Target, the SUF system Fe-S cluster assembly protein from Pseudomonadota: MNETLTPYIKKPEGADDKPIESGARPRTPEELRPDIVDALRTVYDPEIPVNIYDLGLIYNFEIDEDYFVDVSMTLTAPGCPVAETFPGIVENAVKSVVGVSDARVELTFDPPWTMDNMSEEAKLELGMI

Starting design, a 63-residue minibinder: MSLRMAKQIYQAGYFRRRYIMYEREMREVRARGGSDEEYQSLKDRYDLHRMFYEYLRELLAQN

Predicted complex (target, then binder):
């Protein structure tokens, strides 16, 4: 087993800093969104070497009043074996964000993913533009 | 050769190697009588990588 075969999470420096204290002032959901996006960008697809946010695999995420995060996502290939493990990896990445109380990931294939879901950054990285 | 073209060549090579790998695995599944589900899983990944390869090949052909 080596780190290149594990889930592709690259924690930024300081990601293991102390979380907010119980009772610290909560950020609004709007304030948390960039941190959640950053967390999603640490997770990489094993088929297409691009982070899942820029690949367009995240269809939607919502942050409720209790700071629970519901993520709706897909895969680049519906029959991919990672379908059983990928939701948990993404869930854990989102749960690690300071201020998030819990996270749940739901996998959907409707609509199916297409290349048009990719961000401009992903397309540039792959030479598509 | 531009950096963009060099990246396209590199990425095209990457996707080509992978769809060839999946094509071989699909043949092996058929040969050993593997399930249709296993075959379709490989075909979905084959189609994915082939789509990226063909896209990059079109761009390179336009130079």
């Amino acid at each position: 087993m080596n780190e290149t075969l594990t889930p592709y999470i690259k924690k930024p420096e300081g990601a293991d800093d102390k979380p907010i204290e119980s009772g610290a002032r909560p950020r609004t959901p709007e304030e948390l969104r960039p941190d959640i996006v950053d967390a999603l960008r640490t997770v990489y697809d094993p088929e297409i070497p691009v982070n899942i946010y820029d690949l367009g695999l995240i269809y939607n995420f919502e942050i409720d009043e209790d700071y629970f995060v519901d993520v709706s996502m897909t895969l680049t290939a519906p029959g991919c074996p990672v379908a059983e493990t990928f939701p948990g990896i993404v869930e854990n990445a989102v749960k690690s964000v300071v201020g998030v109380s819990d996270a749940r990931v739901e996998l959907t294939f409707d609509p199916p993913w297409t290349m048009d879901n990719m961000s401009e950054e992903a397309k540039l990285e792959l030479g598509m533009i | 050769m531009s950096l963009r073209m060099a990246k396209q060549i590199y990425q095209a090579g990457y996707f080509r190697r992978r769809y060839i790998m999946y094509e071989r695995e699909m043949r092996e599944v058929r040969a050993r009588g593997g399930s249709d589900e296993e075959y379709q899983s490989l075909k979905d990944r084959y189609d994915l990588h082939r789509m990226f390869y063909e896209y990059l090949r079109e761009l390179l052909a336009q130079n």

The site combines target loops around Glu47, Ile48 and Pro49 and from Thr76 to Pro81 with a hydrophobic patch that includes Trp113, Met115, Met118, Leu126 and Met128. The binder lays two helices across it. All structures and binding effects described here come from computation, and none has been measured. Each design is compared with the working design, the best so far, which at first is the starting sequence. Edits always refer to the binder.

Problem: Phe15 in helix 1 rests against target Ile48, and Ser41 in helix 2 hydrogen-bonds to the backbone of target Gly79. What do F15W and S41F do together?

Solution: They bring a large predicted loss, and the binder can no longer be placed reliably. One or both larger side chains may crowd the interface, but their effects cannot be separated.

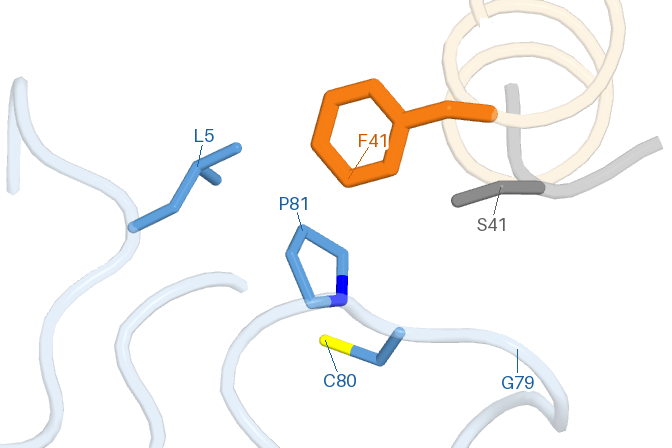
S41F near target Gly79, Cys80 and Pro81, with the old side chain in gray, the new one in orange and target residues in blue. These views use one predicted model apiece and draw its polar contacts as dashes; only those that persist from model to model count as bonds in the text.

Problem: Phe52 in helix 2 sits among target Ile48, Trp113, Met115, Met118, Leu126 and Met128. How does F52L fare?

Solution: This design is a poorer predicted binder. Leucine keeps target Ile48, Met115 and Met128 but loses the others, and binder Phe15 loses target Ile48. The smaller side chain probably underfills the pocket, which a new hydrogen bond from binder Tyr55 to the target's Met128 backbone does not offset.

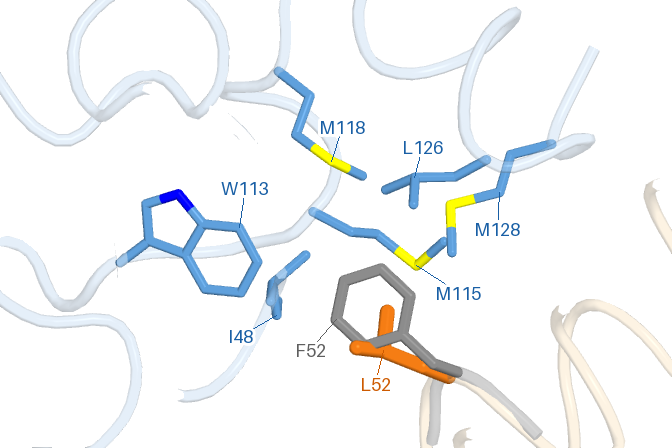
F52L among target Ile48, Trp113, Met115, Met118, Leu126 and Met128.

Problem: Tyr14 in helix 1 touches target Pro49 and hydrogen-bonds to the Glu47 backbone, while binder Ser41 bonds to target Gly79. What follows from Y14D with S41L?

Solution: The pair is predicted to weaken binding. Leu41 lies against target Gly79, Asp14 has no lasting contact, and target Glu47 loses its salt bridge to binder Arg18 and its backbone bond to binder His49. Aspartate may repel that glutamate, though the bulkier Leu41 could also contribute.

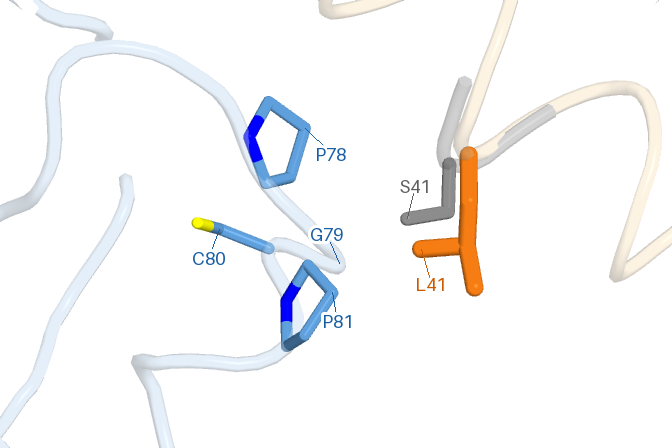
S41L beside target Pro78, Gly79, Cys80 and Pro81.

Problem: Arg18 in helix 1 forms a salt bridge with target Glu47. What is the effect of R18K?

Solution: Predicted binding is about the same, and the edit is not kept. Lysine forms the same bridge, suggesting that either positive side chain serves.

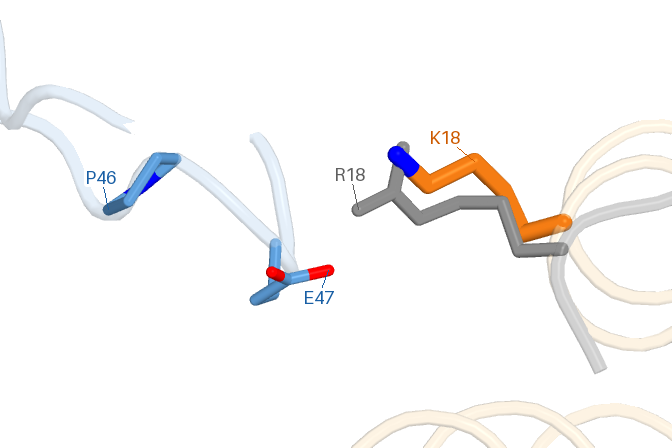
R18K beside target Pro46 and Glu47.

Problem: Binder Phe52 occupies the pocket lined by target Ile48, Trp113, Leu126 and the methionines. How does F52W compare?

Solution: It comes out far behind in the prediction. Tryptophan touches the same target residues, and only the contact of binder Lys7 with target Gly127 disappears, so the contacts do not explain so large a loss. The bigger ring may fit only with strain.

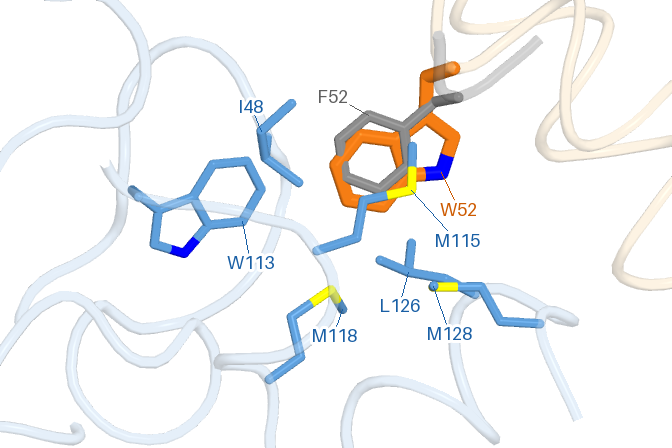
F52W among target Ile48, Trp113, Met115, Met118, Leu126 and Met128.

Problem: Asp44 in helix 2 grazes target Ala77, Pro78 and Gly79, and binder Phe52 sits in the hydrophobic pocket. What happens with D44S and F52L?

Solution: The result is a predicted loss. Ser44 touches target Pro78 and hydrogen-bonds to its backbone, but Leu52 again misses target Trp113, Met118 and Leu126. The outcome resembles F52L alone, so the new bond apparently cannot make up for a poorly filled pocket.

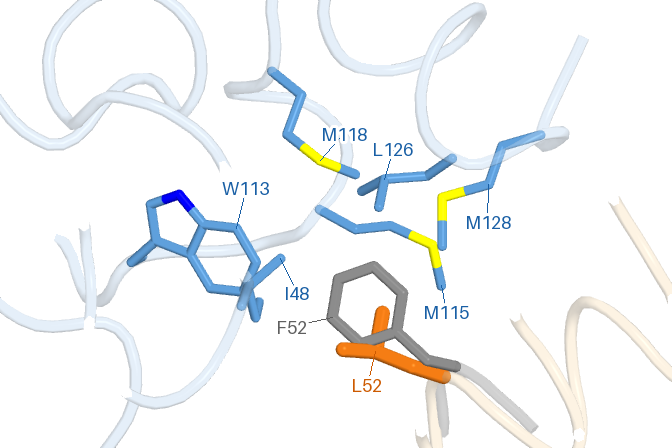
F52L with target Ile48, Trp113, Met115, Met118, Leu126 and Met128.

Problem: Arg4 in helix 1 leans on target Ile129, and Leu48 in helix 2 nestles against target Ile48, Thr76 and Trp113. What do R4F and L48K do?

Solution: They make a much poorer predicted binder. Phe4 adds contact with target Gly127. Lys48 gains a salt bridge to target Glu47 and a hydrogen bond to Thr76 but leaves Trp113, and binder His49 loses its bond to the Glu47 backbone. Burying a charge may cost more than the new bonds repay, although neither edit is isolated.

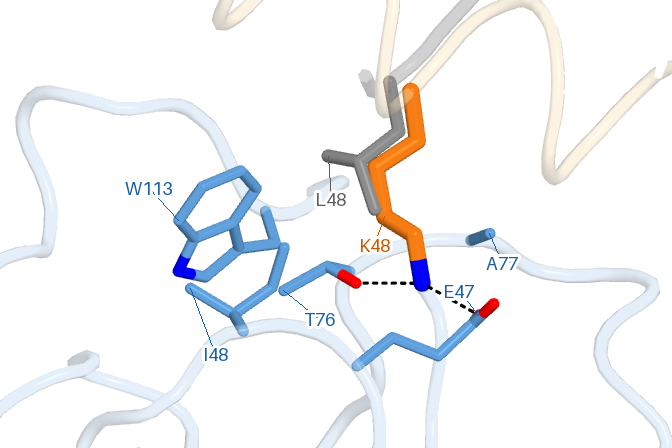
L48K among target Glu47, Ile48, Thr76, Ala77 and Trp113.

Problem: Binder Leu48 contacts target Ile48, Thr76 and Trp113. What does L48H do on its own?

Solution: It is predicted to weaken binding greatly, and no dependable bound arrangement emerges. A flat, polar ring probably suits this largely nonpolar spot less well than leucine does.

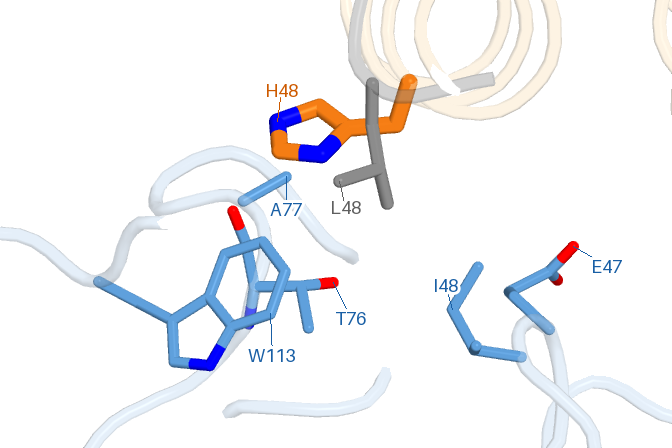
L48H with target Glu47, Ile48, Thr76, Ala77 and Trp113.

Problem: Tyr55 in helix 2 lies against target Met115 and Met128. How does Y55F fare?

Solution: The prediction hardly moves, and tyrosine stays. Phenylalanine meets both methionines, so the ring seems to matter more than its hydroxyl.

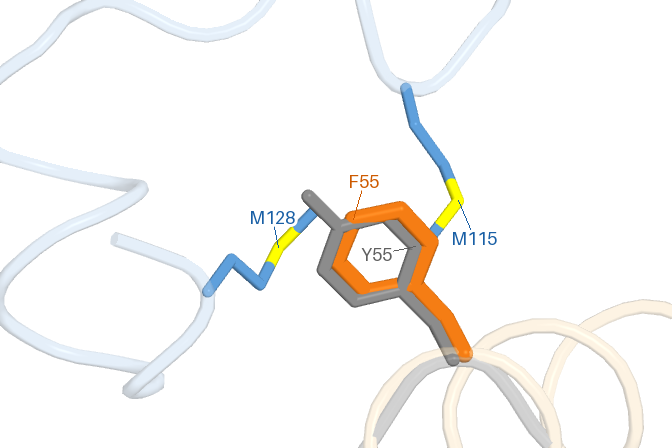
Y55F beside target Met115 and Met128.

Problem: Gln11 in helix 1 touches target Leu126. What follows from Q11Y?

Solution: This is a better predicted binder and becomes the working design. Tyr11 keeps target Leu126, reaches Pro49 and hydrogen-bonds to Glu125, while binder Phe15 also picks up target Pro49. The ring likely helps by spanning the nonpolar surfaces of the proline and leucine.

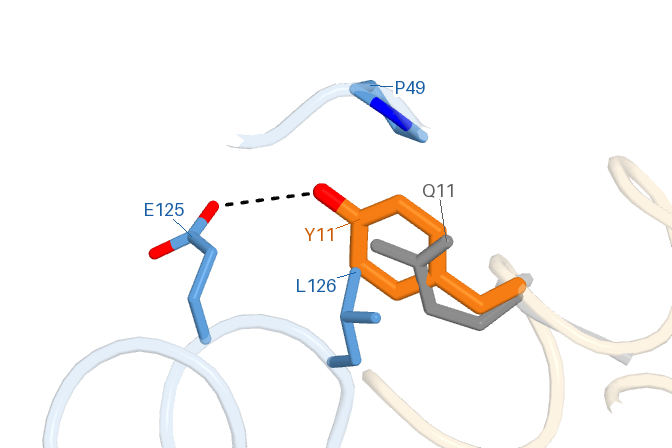
Q11Y among target Pro49, Glu125 and Leu126.

Problem: Binder Tyr11 contacts target Pro49, Glu125 and Leu126, and binder Tyr14 meets target Pro49 and the Glu47 backbone. What happens with Y11F and Y14I?

Solution: The design comes out level in the prediction, and neither edit is kept. Phe11 retains the nonpolar contacts without the Glu125 bond, Ile14 has no stable partner, and binder Arg18 gains a bond to the target's Glu47 backbone. Both tyrosines' hydrogen bonds appear dispensable, perhaps partly because Arg18 compensates.

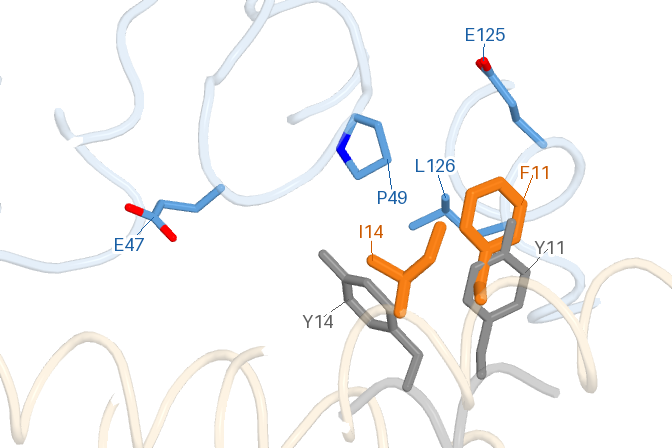
Y11F and Y14I near target Glu47, Pro49, Glu125 and Leu126.

Problem: Binder Tyr14 lies by target Glu47 and Pro49, and binder Phe52 sits in the methionine-rich pocket. What is the effect of Y14R with F52K?

Solution: The predicted loss is large, and the binder's placement becomes uncertain. A charged lysine in the hydrophobic pocket is the likelier cause, given the other edits at position 52, but Arg14 may share the blame.

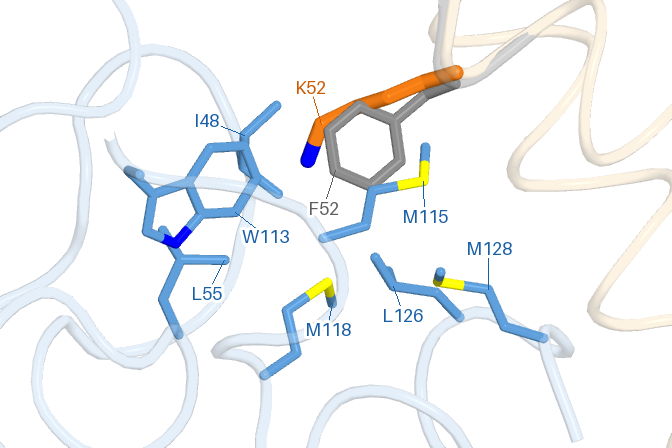
F52K, laid onto the earlier design's pose, near target Ile48, Leu55, Trp113, Met115, Met118, Leu126 and Met128.

Problem: Leu59, near the end of helix 2, touches target Met128. How does L59F compare?

Solution: It comes out behind in the prediction. Phe59 still touches Met128, as binder Leu56 now does, while binder Phe15 loses target Pro49. The ring may shift how the helices sit, though the contacts offer no clear explanation.

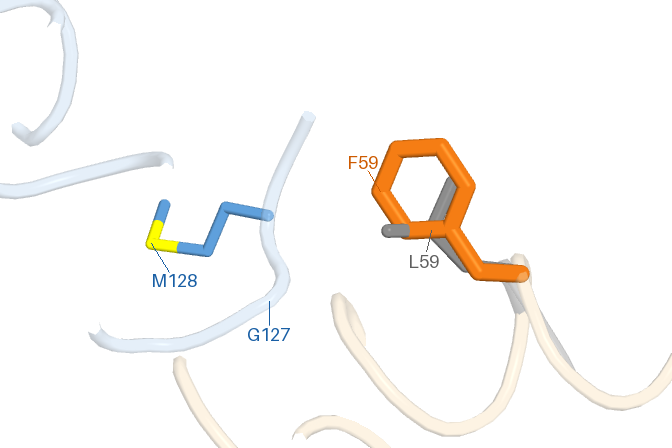
L59F beside target Gly127 and Met128.

Problem: In the working design, Leu48 meets target Glu47, Ile48, Thr76 and Trp113, and binder Leu59 meets target Met128. What do L48T and L59F do together?

Solution: They are predicted to weaken binding. Thr48 touches only target Thr76, bonding to its backbone, and Phe59 just brushes Met128. Binder Tyr11 also loses its bond to target Glu125. Threonine looks too short to fill leucine's place, but L59F alone is already a predicted loss, so threonine's share is unclear.

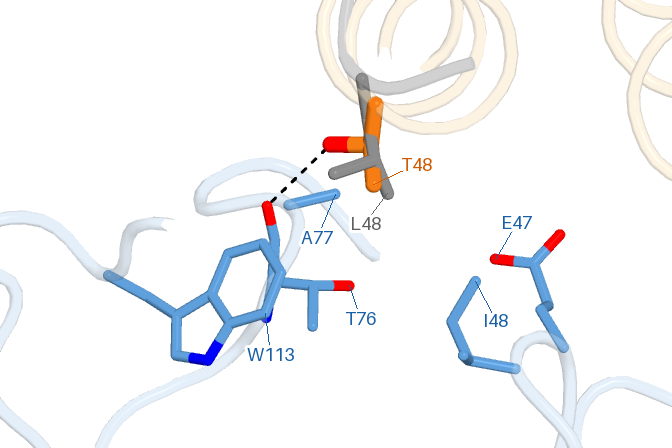
L48T among target Glu47, Ile48, Thr76, Ala77 and Trp113.

Problem: In the working design, Asp44 hydrogen-bonds to the backbone of target Gly79, while Arg57, also in helix 2, makes no regular target contact. What follows from D44A with R57M?

Solution: The pair gives a predicted gain, and both edits join Q11Y in the working design. Ala44 only skims target Ala77 and Pro78, and Met57 has no lasting target partner, so new contacts do not account for it. Removing a charge at the interface edge or stabilizing the helix might help, but neither edit can be credited alone.

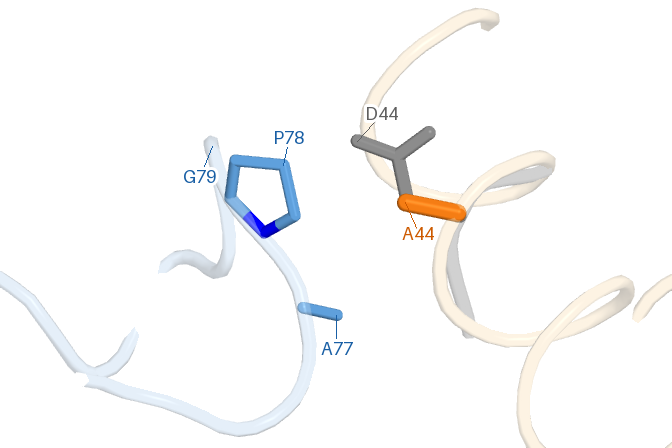
D44A beside target Ala77, Pro78 and Gly79.

Problem: Binder Leu59 rests on target Met128. What does L59W do?

Solution: The design is a poorer predicted binder. Trp59 holds no consistent contact, although binder Leu56 picks up Met128. As with phenylalanine, an aromatic ring seems to fit this edge less well than leucine.

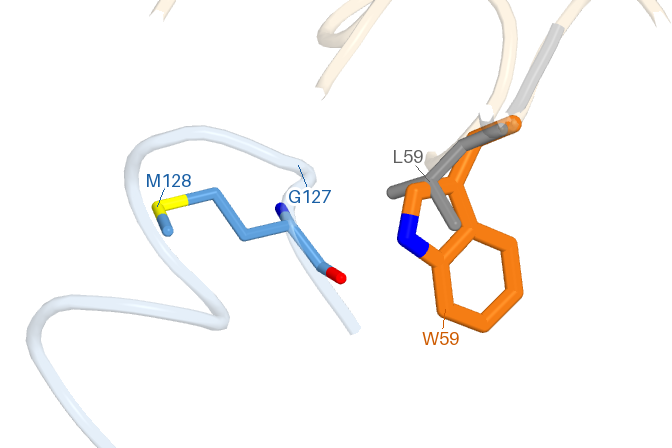
L59W beside target Gly127 and Met128.

Problem: Met1, at the binder's tip, has no settled target contact, and binder Ser41 bonds to the backbone of target Gly79. How do M1P and S41A fare?

Solution: Predicted binding is essentially unchanged, and neither is carried forward. Pro1 remains free of the target, Ala41 scarcely reaches Gly79, and binder Lys7 gains contact with target Glu125. The serine's hydrogen bond appears to contribute little.

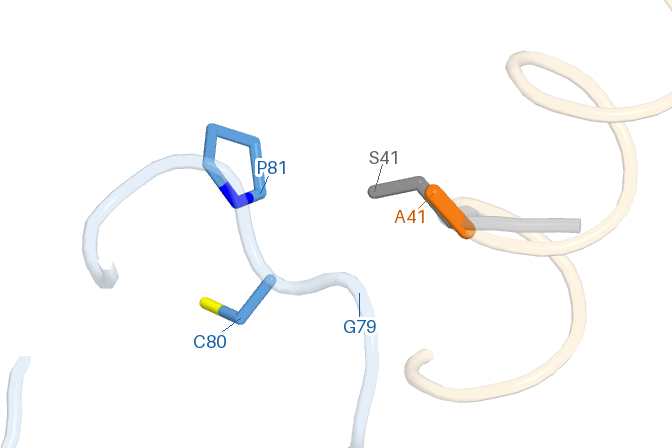
S41A near target Gly79, Cys80 and Pro81.

Problem: Binder Ala44 lightly brushes target Ala77 and Pro78. What is the effect of A44I?

Solution: The two designs are about even in the prediction, so alanine stays. Isoleucine settles against Ala77, but extra nonpolar contact at this rim seems to add little.

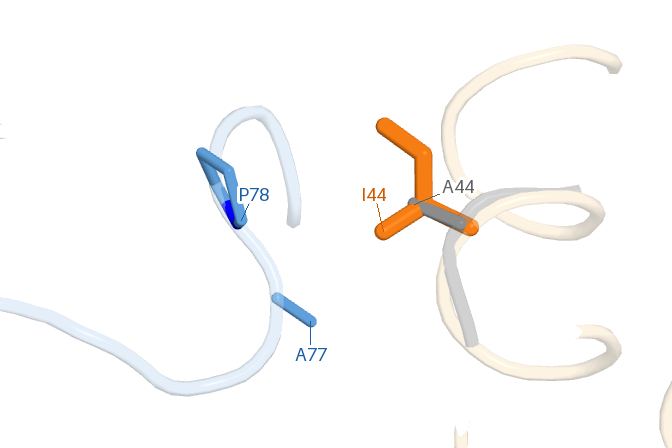
A44I beside target Ala77 and Pro78.

Problem: Binder Leu48 sits against target Glu47, Ile48, Thr76 and Trp113. What happens with L48Q?

Solution: The design falls far behind in the prediction. Glutamine keeps target Thr76 and Trp113 and bonds to the Thr76 backbone, but loses Glu47 and Ile48. In line with the other replacements here, a polar group seems a poor trade for leucine's hydrophobic fit.

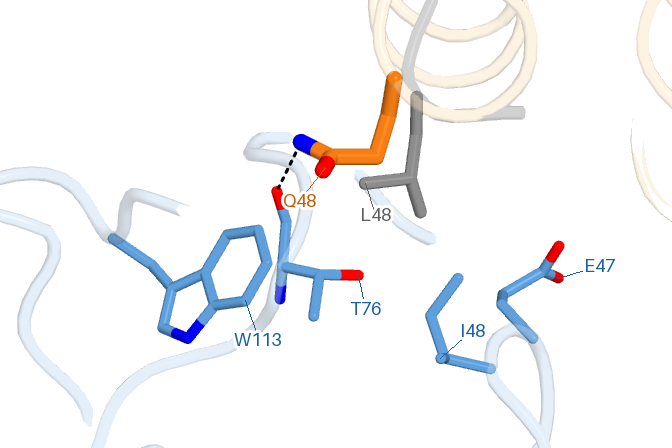
L48Q among target Glu47, Ile48, Thr76 and Trp113.

The best design overall carries Q11Y, D44A and R57M. It is a far better predicted binder than the start, and its interface is modelled with confidence.

Its sequence: MSLRMAKQIYYAGYFRRRYIMYEREMREVRARGGSDEEYQSLKARYDLHRMFYEYLMELLAQN

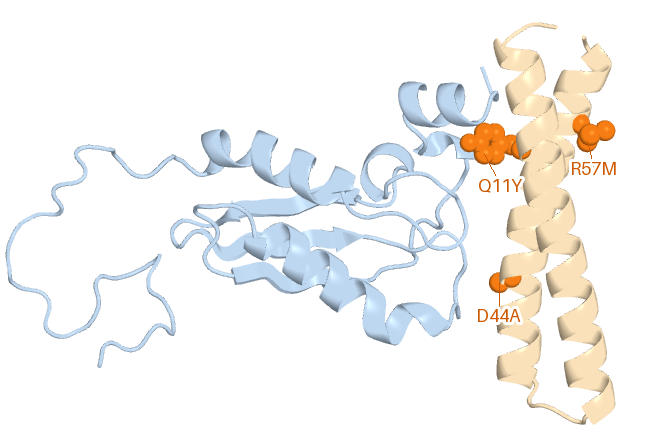
The final complex, with the target in pale blue, the binder in pale orange and the side chains from Q11Y, D44A and R57M as orange spheres.

The predictions favor a binder anchored by closely fitted hydrophobic side chains on helix 2. Position 52 wants phenylalanine in the pocket formed by target Ile48, Trp113, Met115, Met118, Leu126 and Met128, where leucine appears too small and tryptophan too large. Position 48 wants leucine, and position 59 does better with leucine than with an aromatic ring beside target Met128. On helix 1, the predictions favor an aromatic ring at position 11, spanning target Pro49 and Leu126, and accept either arginine or lysine at position 18, opposite target Glu47.

Other binder positions allow more freedom in the predictions: tyrosine or phenylalanine at 55, serine or alanine at 41, and alanine or isoleucine at 44. Bulky residues at 15 and 41 and charges at 14 and 52 are suspect, though each appears only alongside another edit. The clearest things to avoid are a change of size at position 52 and a polar or charged side chain at position 48, even one that makes new hydrogen bonds.